Designing a nanobody against 5-carboxymethyl-2-hydroxymuconate isomerase

The target is 5-carboxymethyl-2-hydroxymuconate isomerase from Moraxella.

Target sequence: MPQVIIELAPSVKASEQAVLTAVNQALDDSGVFRLSDIKSRLYRPEFCLVGDGTMPQGFVYVKVAIMAGRSDEIKANLAECVMTALKNLLSADNPDIQYGVEVVDLAGYLKG

Starting nanobody, numbered sequentially along its chain: QVQLQESGGGLEQPGGSLRLSCATSGVTISNFATGWYRQAPGKQRELVATFGRKGSTYYADFVEGRFTISRDNAKNTVYLQMNGLRPEDTAVYYCHALIGGVDGGPPKFYWGQGTQVTVSS

Structure prediction before any mutation:
């Protein structure tokens, strides 16, 4: 189980499937998870606003929710793997976008 | 029993180079993510570089292209080539392997004892 949510601003030039694949490959490469447990979804919000609209409007945000009890070092590794994968995929076509990666603990999580 | 042993630390001048080695036993490192952390006196341990289980490399921003992580599977050894050394690189450098997660179990870091790198000011 990591539950992965990707939010991609409408203006970002990217294949949605390529972003999903790159993020899942980075998470697999980290060695923290069994590959089949990684569940990712990507949203392009219909409406977005960065600041007051006068600055570049592109961004990507990834939240990786994991089982509680993992060390800060494991969380830092996960965030770095995802961040690097996003920059490698997106930076050439999107020089002005902002990147955010957050690793959080799942609360009250039950898997069936 | 998984064991990691760092070597190659020492005293260097600014702009100099060092190559750190991490010899491992008790596990085949090509199956796992490995990497390096460092800890300067009075500071928290921080990520330097990771060699992913499938061979991708990841670096902290402060590395700025100066360090290169590599893995020799035949020797079961991970390396950190450190170029352009700066006084702020002074720290104990620890190698690690991340084991257990890919099989669905709890992931765990295994750490070496560390090797001191000192860059004179």

Every structure and binding effect described here is a computer prediction, and none has been measured.

1. Swapping in P107K is predicted to leave the nanobody a far weaker binder. Pro107, in CDR3, rests against the target's Val32, Arg70 and Ile74, and with lysine there the nanobody cannot be placed reliably. A flexible, positive side chain probably suits neither the two hydrophobic residues nor the arginine, and the loop also loses proline's rigidity. The starting design remains the current lead.

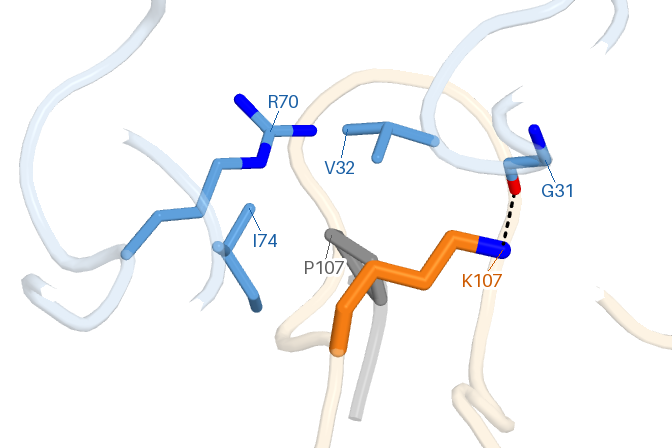
P107K beside target Gly31, Val32, Arg70 and Ile74, with the old side chain gray, the new one orange and the target's residues blue. Each close-up shows one of several predicted models, with close polar atoms joined by dashes; the text follows the consensus of the predictions, so the two can differ.

2. Per the prediction, G101T appears to compromise binding. Gly101 in CDR3 makes a main-chain hydrogen bond with the backbone of target Arg34. Threonine finds no lasting contact, and the neighboring Val102 lets go of target Gly31. Glycine can adopt backbone angles that other residues resist, which may be what lets this loop meet the target. Gly101 stays.

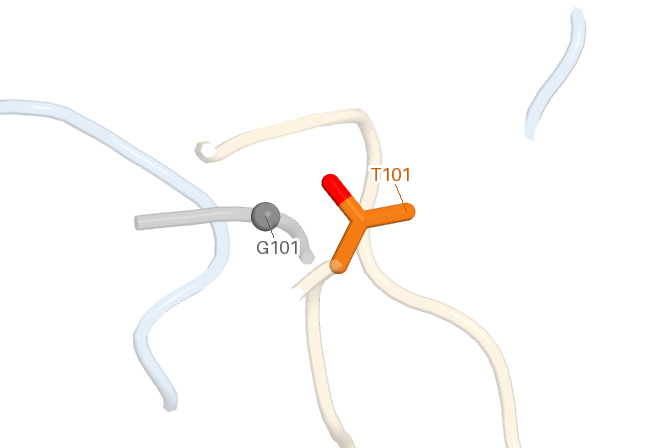
G101T, with the old binder laid onto the new pose and no target residue near enough to draw.

3. Relative to the current lead, L98F makes the modelled interaction far weaker. Leu98 in CDR3 nestles against target Val32 and Ile74, whereas the phenylalanine design has no well-defined binding position. Both side chains are hydrophobic, so the likely problem is shape: a broad, rigid ring may not fit where leucine does. The replacement is dropped.

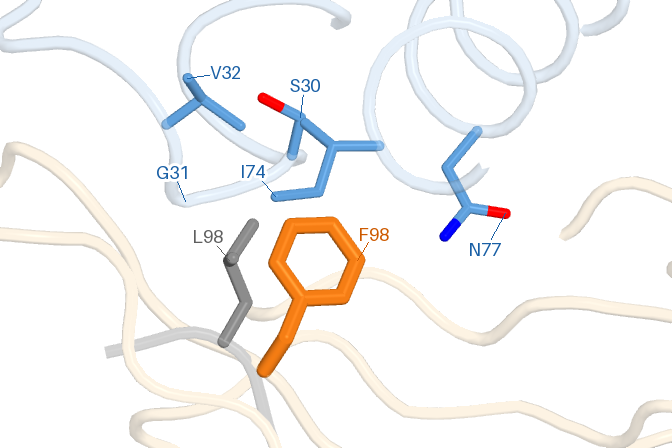
L98F with target Ser30, Gly31, Val32, Ile74 and Asn77.

4. Introducing Y58F is expected to give a weaker binder. Tyr58 in CDR2 hydrogen-bonds to target Asp29 and lies against that residue, Cys81 and Thr84. Phenylalanine, lacking the hydroxyl, touches target Glu80 instead. The nanobody's Arg45 gains a salt bridge to target Glu73, while its Thr50 loses a hydrogen bond to target Asn77. Position 58 seems to need a polar group for Asp29, and tyrosine is retained.

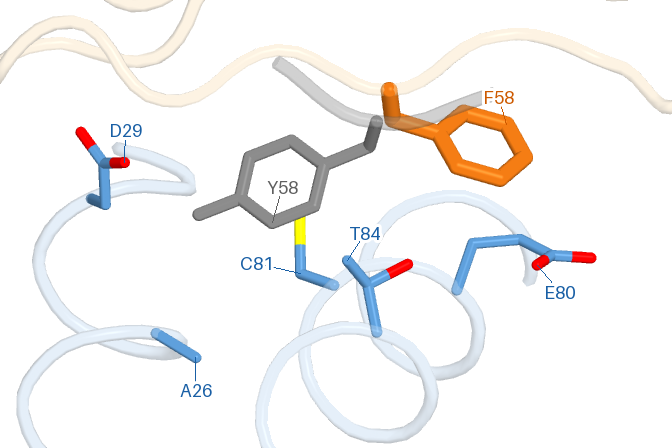
Y58F with target Ala26, Asp29, Glu80, Cys81 and Thr84.

5. In the model, G101I appears to impair binding. Like threonine, isoleucine gives up the backbone bond to target Arg34 and forms no stable contact of its own. The nanobody's Val102 again leaves target Gly31, and its Tyr37 leaves target Glu73. New packing elsewhere, including nanobody Ala33 against target Ser30, suggests a shifted fit that does not repay these losses. The current lead is unchanged.

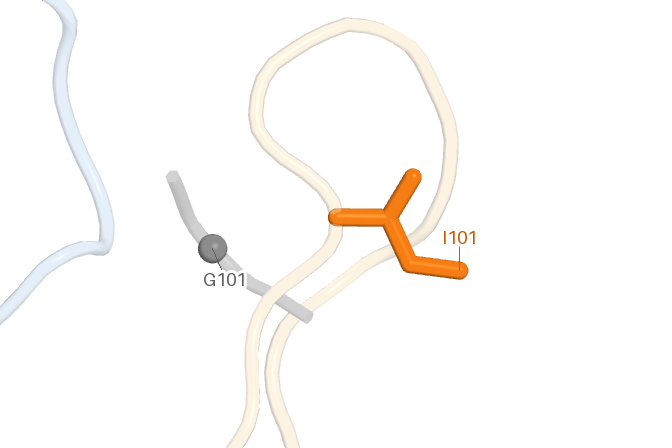
G101I, with the old binder laid onto the new pose and no target residue within drawing range.

6. Compared with the current lead, F32H makes the predicted interaction stronger. Neither phenylalanine nor histidine at this CDR1 position keeps in contact with the target. The only gain is elsewhere, where nanobody Thr50 now packs against target Asn77, so the contacts do not really explain the improvement. F32H is carried forward, and this design becomes the current lead.

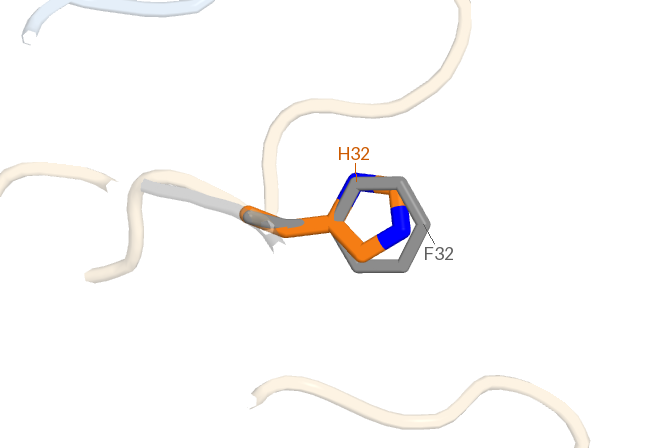
F32H, with no target residue close enough to be drawn.

7. Swapping in R53Q is predicted to leave a much weaker binder. Arg53 in CDR2 forms a salt bridge with target Asp28 while its backbone hydrogen-bonds to target Asp29. Glutamine keeps the bond between main chains and reaches the backbone of Asp28, but being neutral it cannot form the salt bridge. Nanobody Tyr37 also trades target Glu73 for Asn77, and nanobody Thr50 loses its hydrogen bond to Asn77. Both the lost charge and this rearrangement may contribute. Arg53 stays.

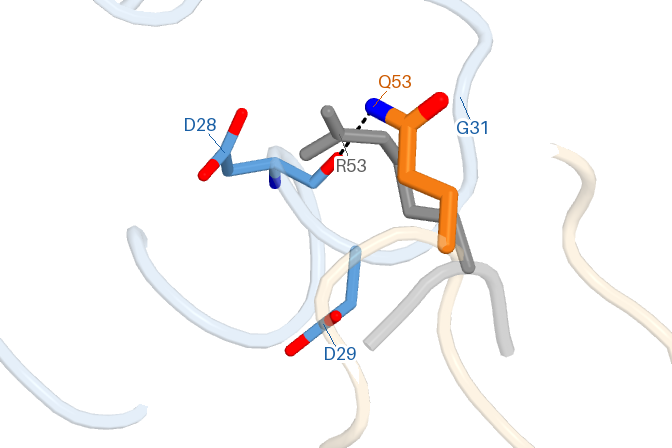
R53Q with target Asp28, Asp29 and Gly31.

8. Per the calculation, R53K appears to compromise binding severely. Lysine preserves arginine's salt bridge to target Asp28 and the backbone bonds to target Asp29, so the local contacts do not account for the drop. The losses lie farther off: the nanobody's Tyr58, Val102 and Asp103 part from the target's Glu80, Gly31 and Arg34, respectively. Charge alone is apparently insufficient, and arginine's reach and flat tip may help seat the whole nanobody. The replacement is discarded.

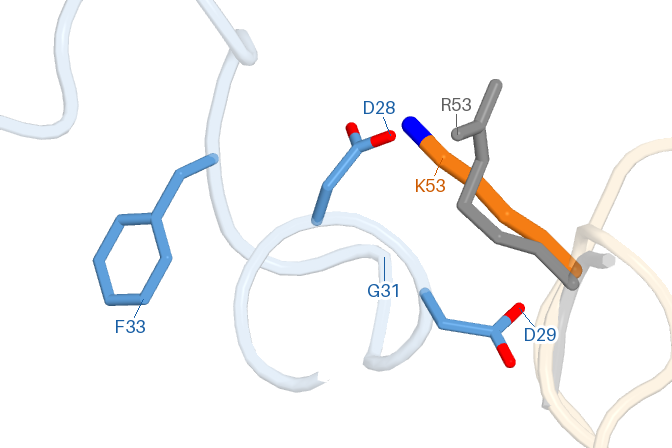
R53K with target Asp28, Asp29, Gly31 and Phe33.

9. Relative to the current lead, G101M makes the computed interaction weaker. Methionine does reach the target, lying against Phe33 and Arg34, but glycine's backbone bond to Arg34 is gone. Among other shifts, nanobody Arg53 loses a backbone hydrogen bond to target Asp29. Added side-chain packing seems a poor exchange for the close main-chain approach that glycine permits, and the current lead stands.

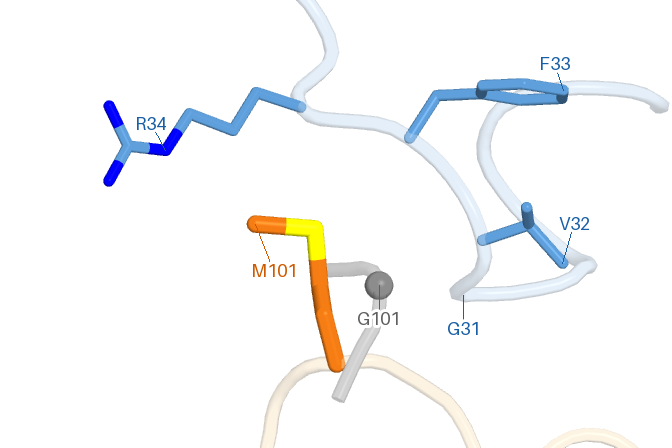
G101M with target Gly31, Val32, Phe33 and Arg34.

10. Putting in L98H is expected to make the nanobody a far weaker binder. In the current lead, Leu98 touches target Gly31, Val32 and Ile74; with histidine, no convincing complex emerges. Histidine shares phenylalanine's problem of a rigid ring and also brings polar atoms to a hydrophobic patch. Together, the two designs suggest that this spot prefers leucine's aliphatic shape. Leu98 is kept.

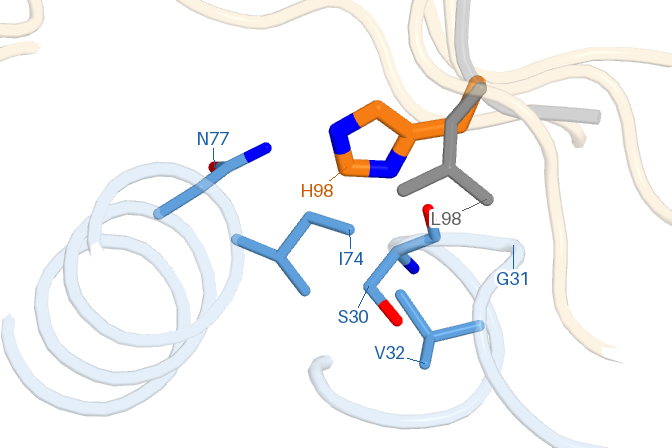
L98H with target Ser30, Gly31, Val32, Ile74 and Asn77.

11. According to the prediction, D103G appears to weaken binding. Asp103 in CDR3 uses its backbone to hydrogen-bond to target Arg34, whereas glycine holds no persistent contact. Nanobody Val102 picks up target Phe33, but the nanobody's Thr50 and Tyr58 lose packing against target Asn77 and Glu80. Glycine could in principle make the same backbone bond, so the loss may reflect a loop that has become too loose. Asp103 remains.

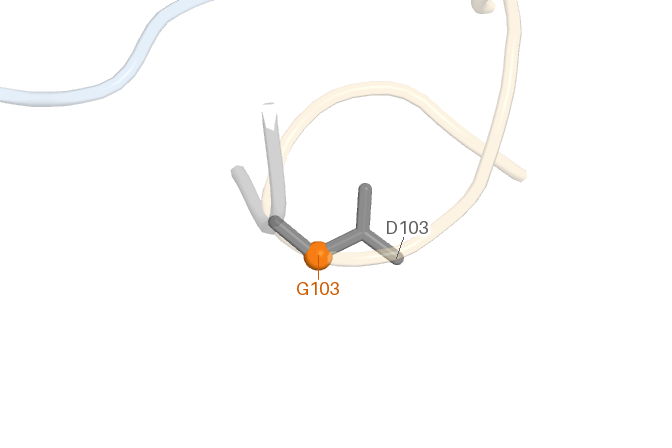
D103G, with no target residue near enough to show.

12. Against the current lead, G101F makes the modelled interaction far weaker. Phenylalanine only grazes target Gly31 and Val32, the backbone bond to target Arg34 disappears, and nanobody Tyr37 detaches from target Glu73. Threonine, isoleucine, methionine and phenylalanine all lose that backbone bond, and the bulkiest fares worst. The likely reading is that this part of CDR3 accommodates side chains poorly. Glycine is retained.

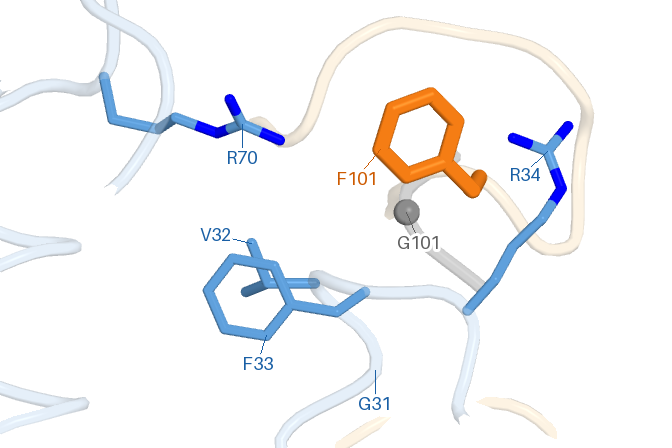
G101F with target Gly31, Val32, Phe33, Arg34 and Arg70.

13. Swapping in R53E is predicted to leave a far weaker binder. Where arginine engages target Asp28 and Asp29, glutamate yields no dependable binding arrangement. It would put a negative charge beside these acidic residues, so repulsion is a plausible cause. With glutamine and lysine also faring badly, the position seems to need both arginine's charge and its shape. The current lead holds.

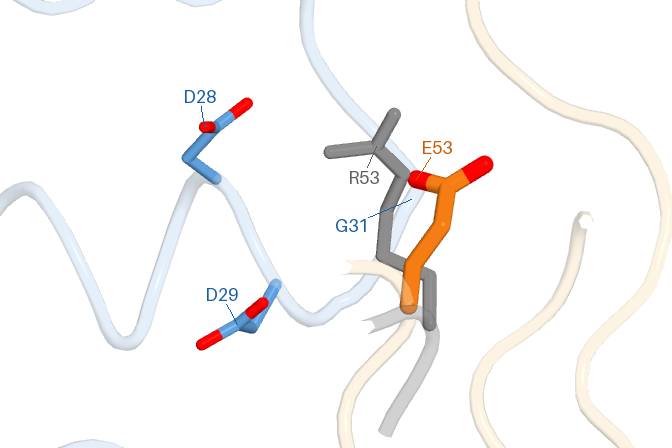
R53E with target Asp28, Asp29 and Gly31.

14. Per the model, S56R appears to boost binding. Ser56 in CDR2 offers a hydrogen bond to target Asp29. Arginine forms salt bridges with target Asp28 and Asp29 and lies along Gln25 and Asp29, so a long, positive side chain probably complements this acidic patch better. Meanwhile, nanobody Tyr37 leaves target Glu73 to hydrogen-bond with Asn77 and Glu80, and nanobody Thr50 gives up its bond to Asn77. S56R joins F32H in the current lead.

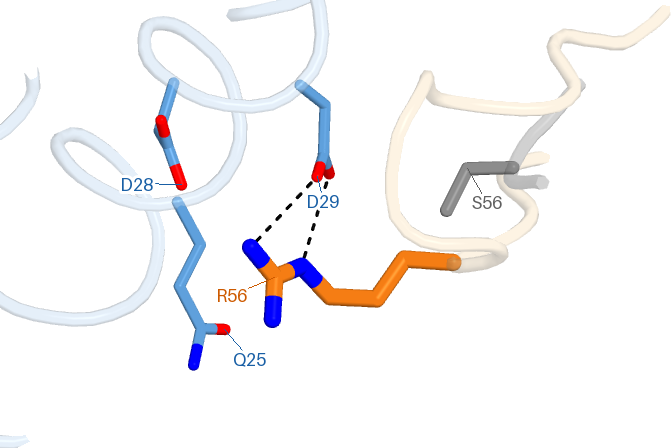
S56R with target Gln25, Asp28 and Asp29.

15. Relative to the current lead, G52L makes the predicted interaction much weaker. Gly52 in CDR2 only brushes target Asp29, yet with leucine the nanobody has no trustworthy placement on the target. A residue with little contact can still matter by being small. Leucine probably crowds the target or distorts the loop that presents Arg53, and it is not carried forward.

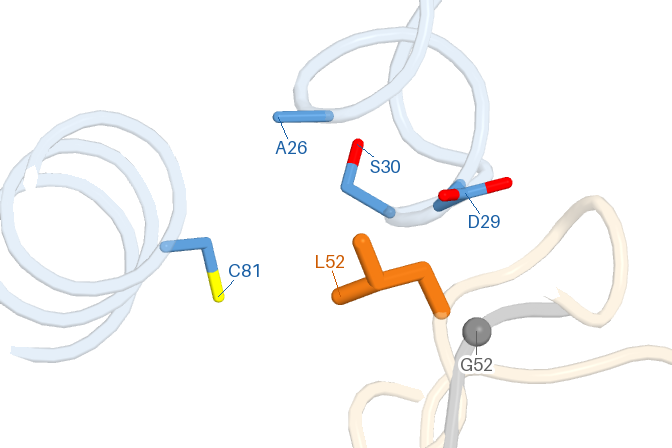
G52L, laid onto the earlier design's pose, with target Ala26, Asp29, Ser30 and Cys81.

16. Introducing Y58R is expected to give a stronger binder. In the current lead, Tyr58 hydrogen-bonds to target Asp29 and rests on target Thr84 and Ala85. Arginine keeps that packing, adds target Ala26 and forms a salt bridge with Asp29, supporting the idea that this position needs a partner for the aspartate. Nanobody Asp61 also gains a hydrogen bond to target Asn88. These gains apparently outweigh nanobody Arg53 losing its salt bridge to target Asp28 and nanobody Leu98 leaving target Ser30. Y58R is kept.

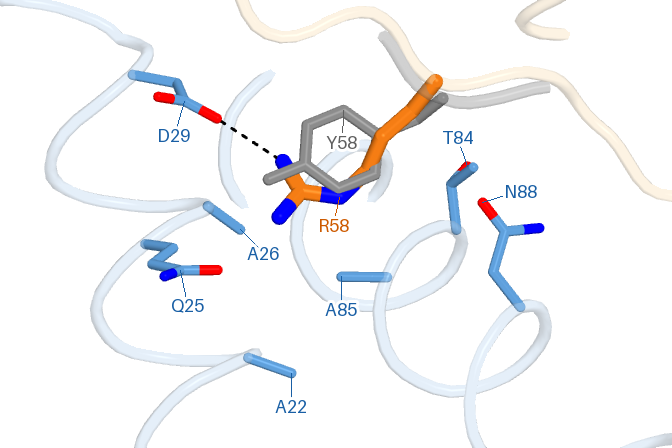
Y58R with target Ala22, Gln25, Ala26, Asp29, Thr84, Ala85 and Asn88.

The best design overall is F32H/S56R/Y58R. It is predicted to bind far better than the starting nanobody, and its interface is modelled with confidence.

Final sequence: QVQLQESGGGLEQPGGSLRLSCATSGVTISNHATGWYRQAPGKQRELVATFGRKGRTRYADFVEGRFTISRDNAKNTVYLQMNGLRPEDTAVYYCHALIGGVDGGPPKFYWGQGTQVTVSS

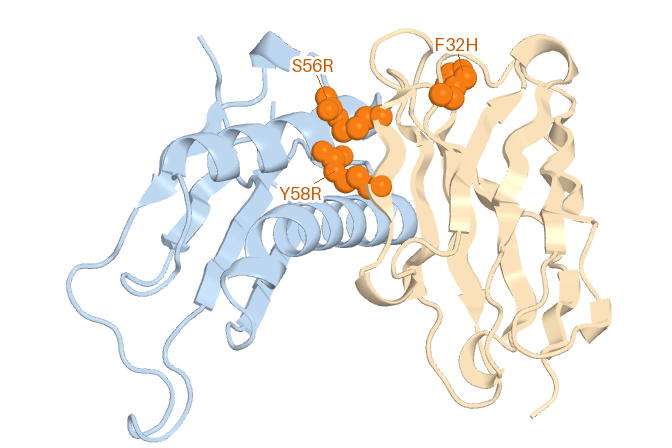
The whole final complex, with the target pale blue, the nanobody pale orange and the side chains of F32H/S56R/Y58R as orange spheres.

For this target, the predictions favor a positively charged CDR2 facing the acidic Asp28 and Asp29. In the final complex, the nanobody's Arg56 and Arg58 form salt bridges with target Asp29, and its Lys54 pairs with target Asp28. Position 53 favors arginine over even lysine, although its final contacts are a backbone bond and packing. Histidine is preferred to phenylalanine at nanobody position 32, for reasons the contacts leave unclear.

In CDR3, the predictions favor compact, nonpolar side chains: Leu98 against target Val32, and Pro107 against target Val32 and Ile74. Nanobody Val102 lies against target Gly31, Phe33 and Arg34. Its neighbors Gly101 and Asp103 outperform the replacements tried, although neither holds a steady contact in the final complex. The nanobody's Tyr37, Leu47, Tyr59, Asp61, Phe109 and Trp111 complete the interface along the target's helical residues from Glu73 to Asn88, but their preferences are untested.

The changes to avoid, as far as the predictions go, are bulk at the nanobody's Gly52 or Gly101, aromatic rings at 98, lysine at 107, glycine at 103, loss of the arginine at 53, and a side chain at 58 that offers no polar partner to target Asp29.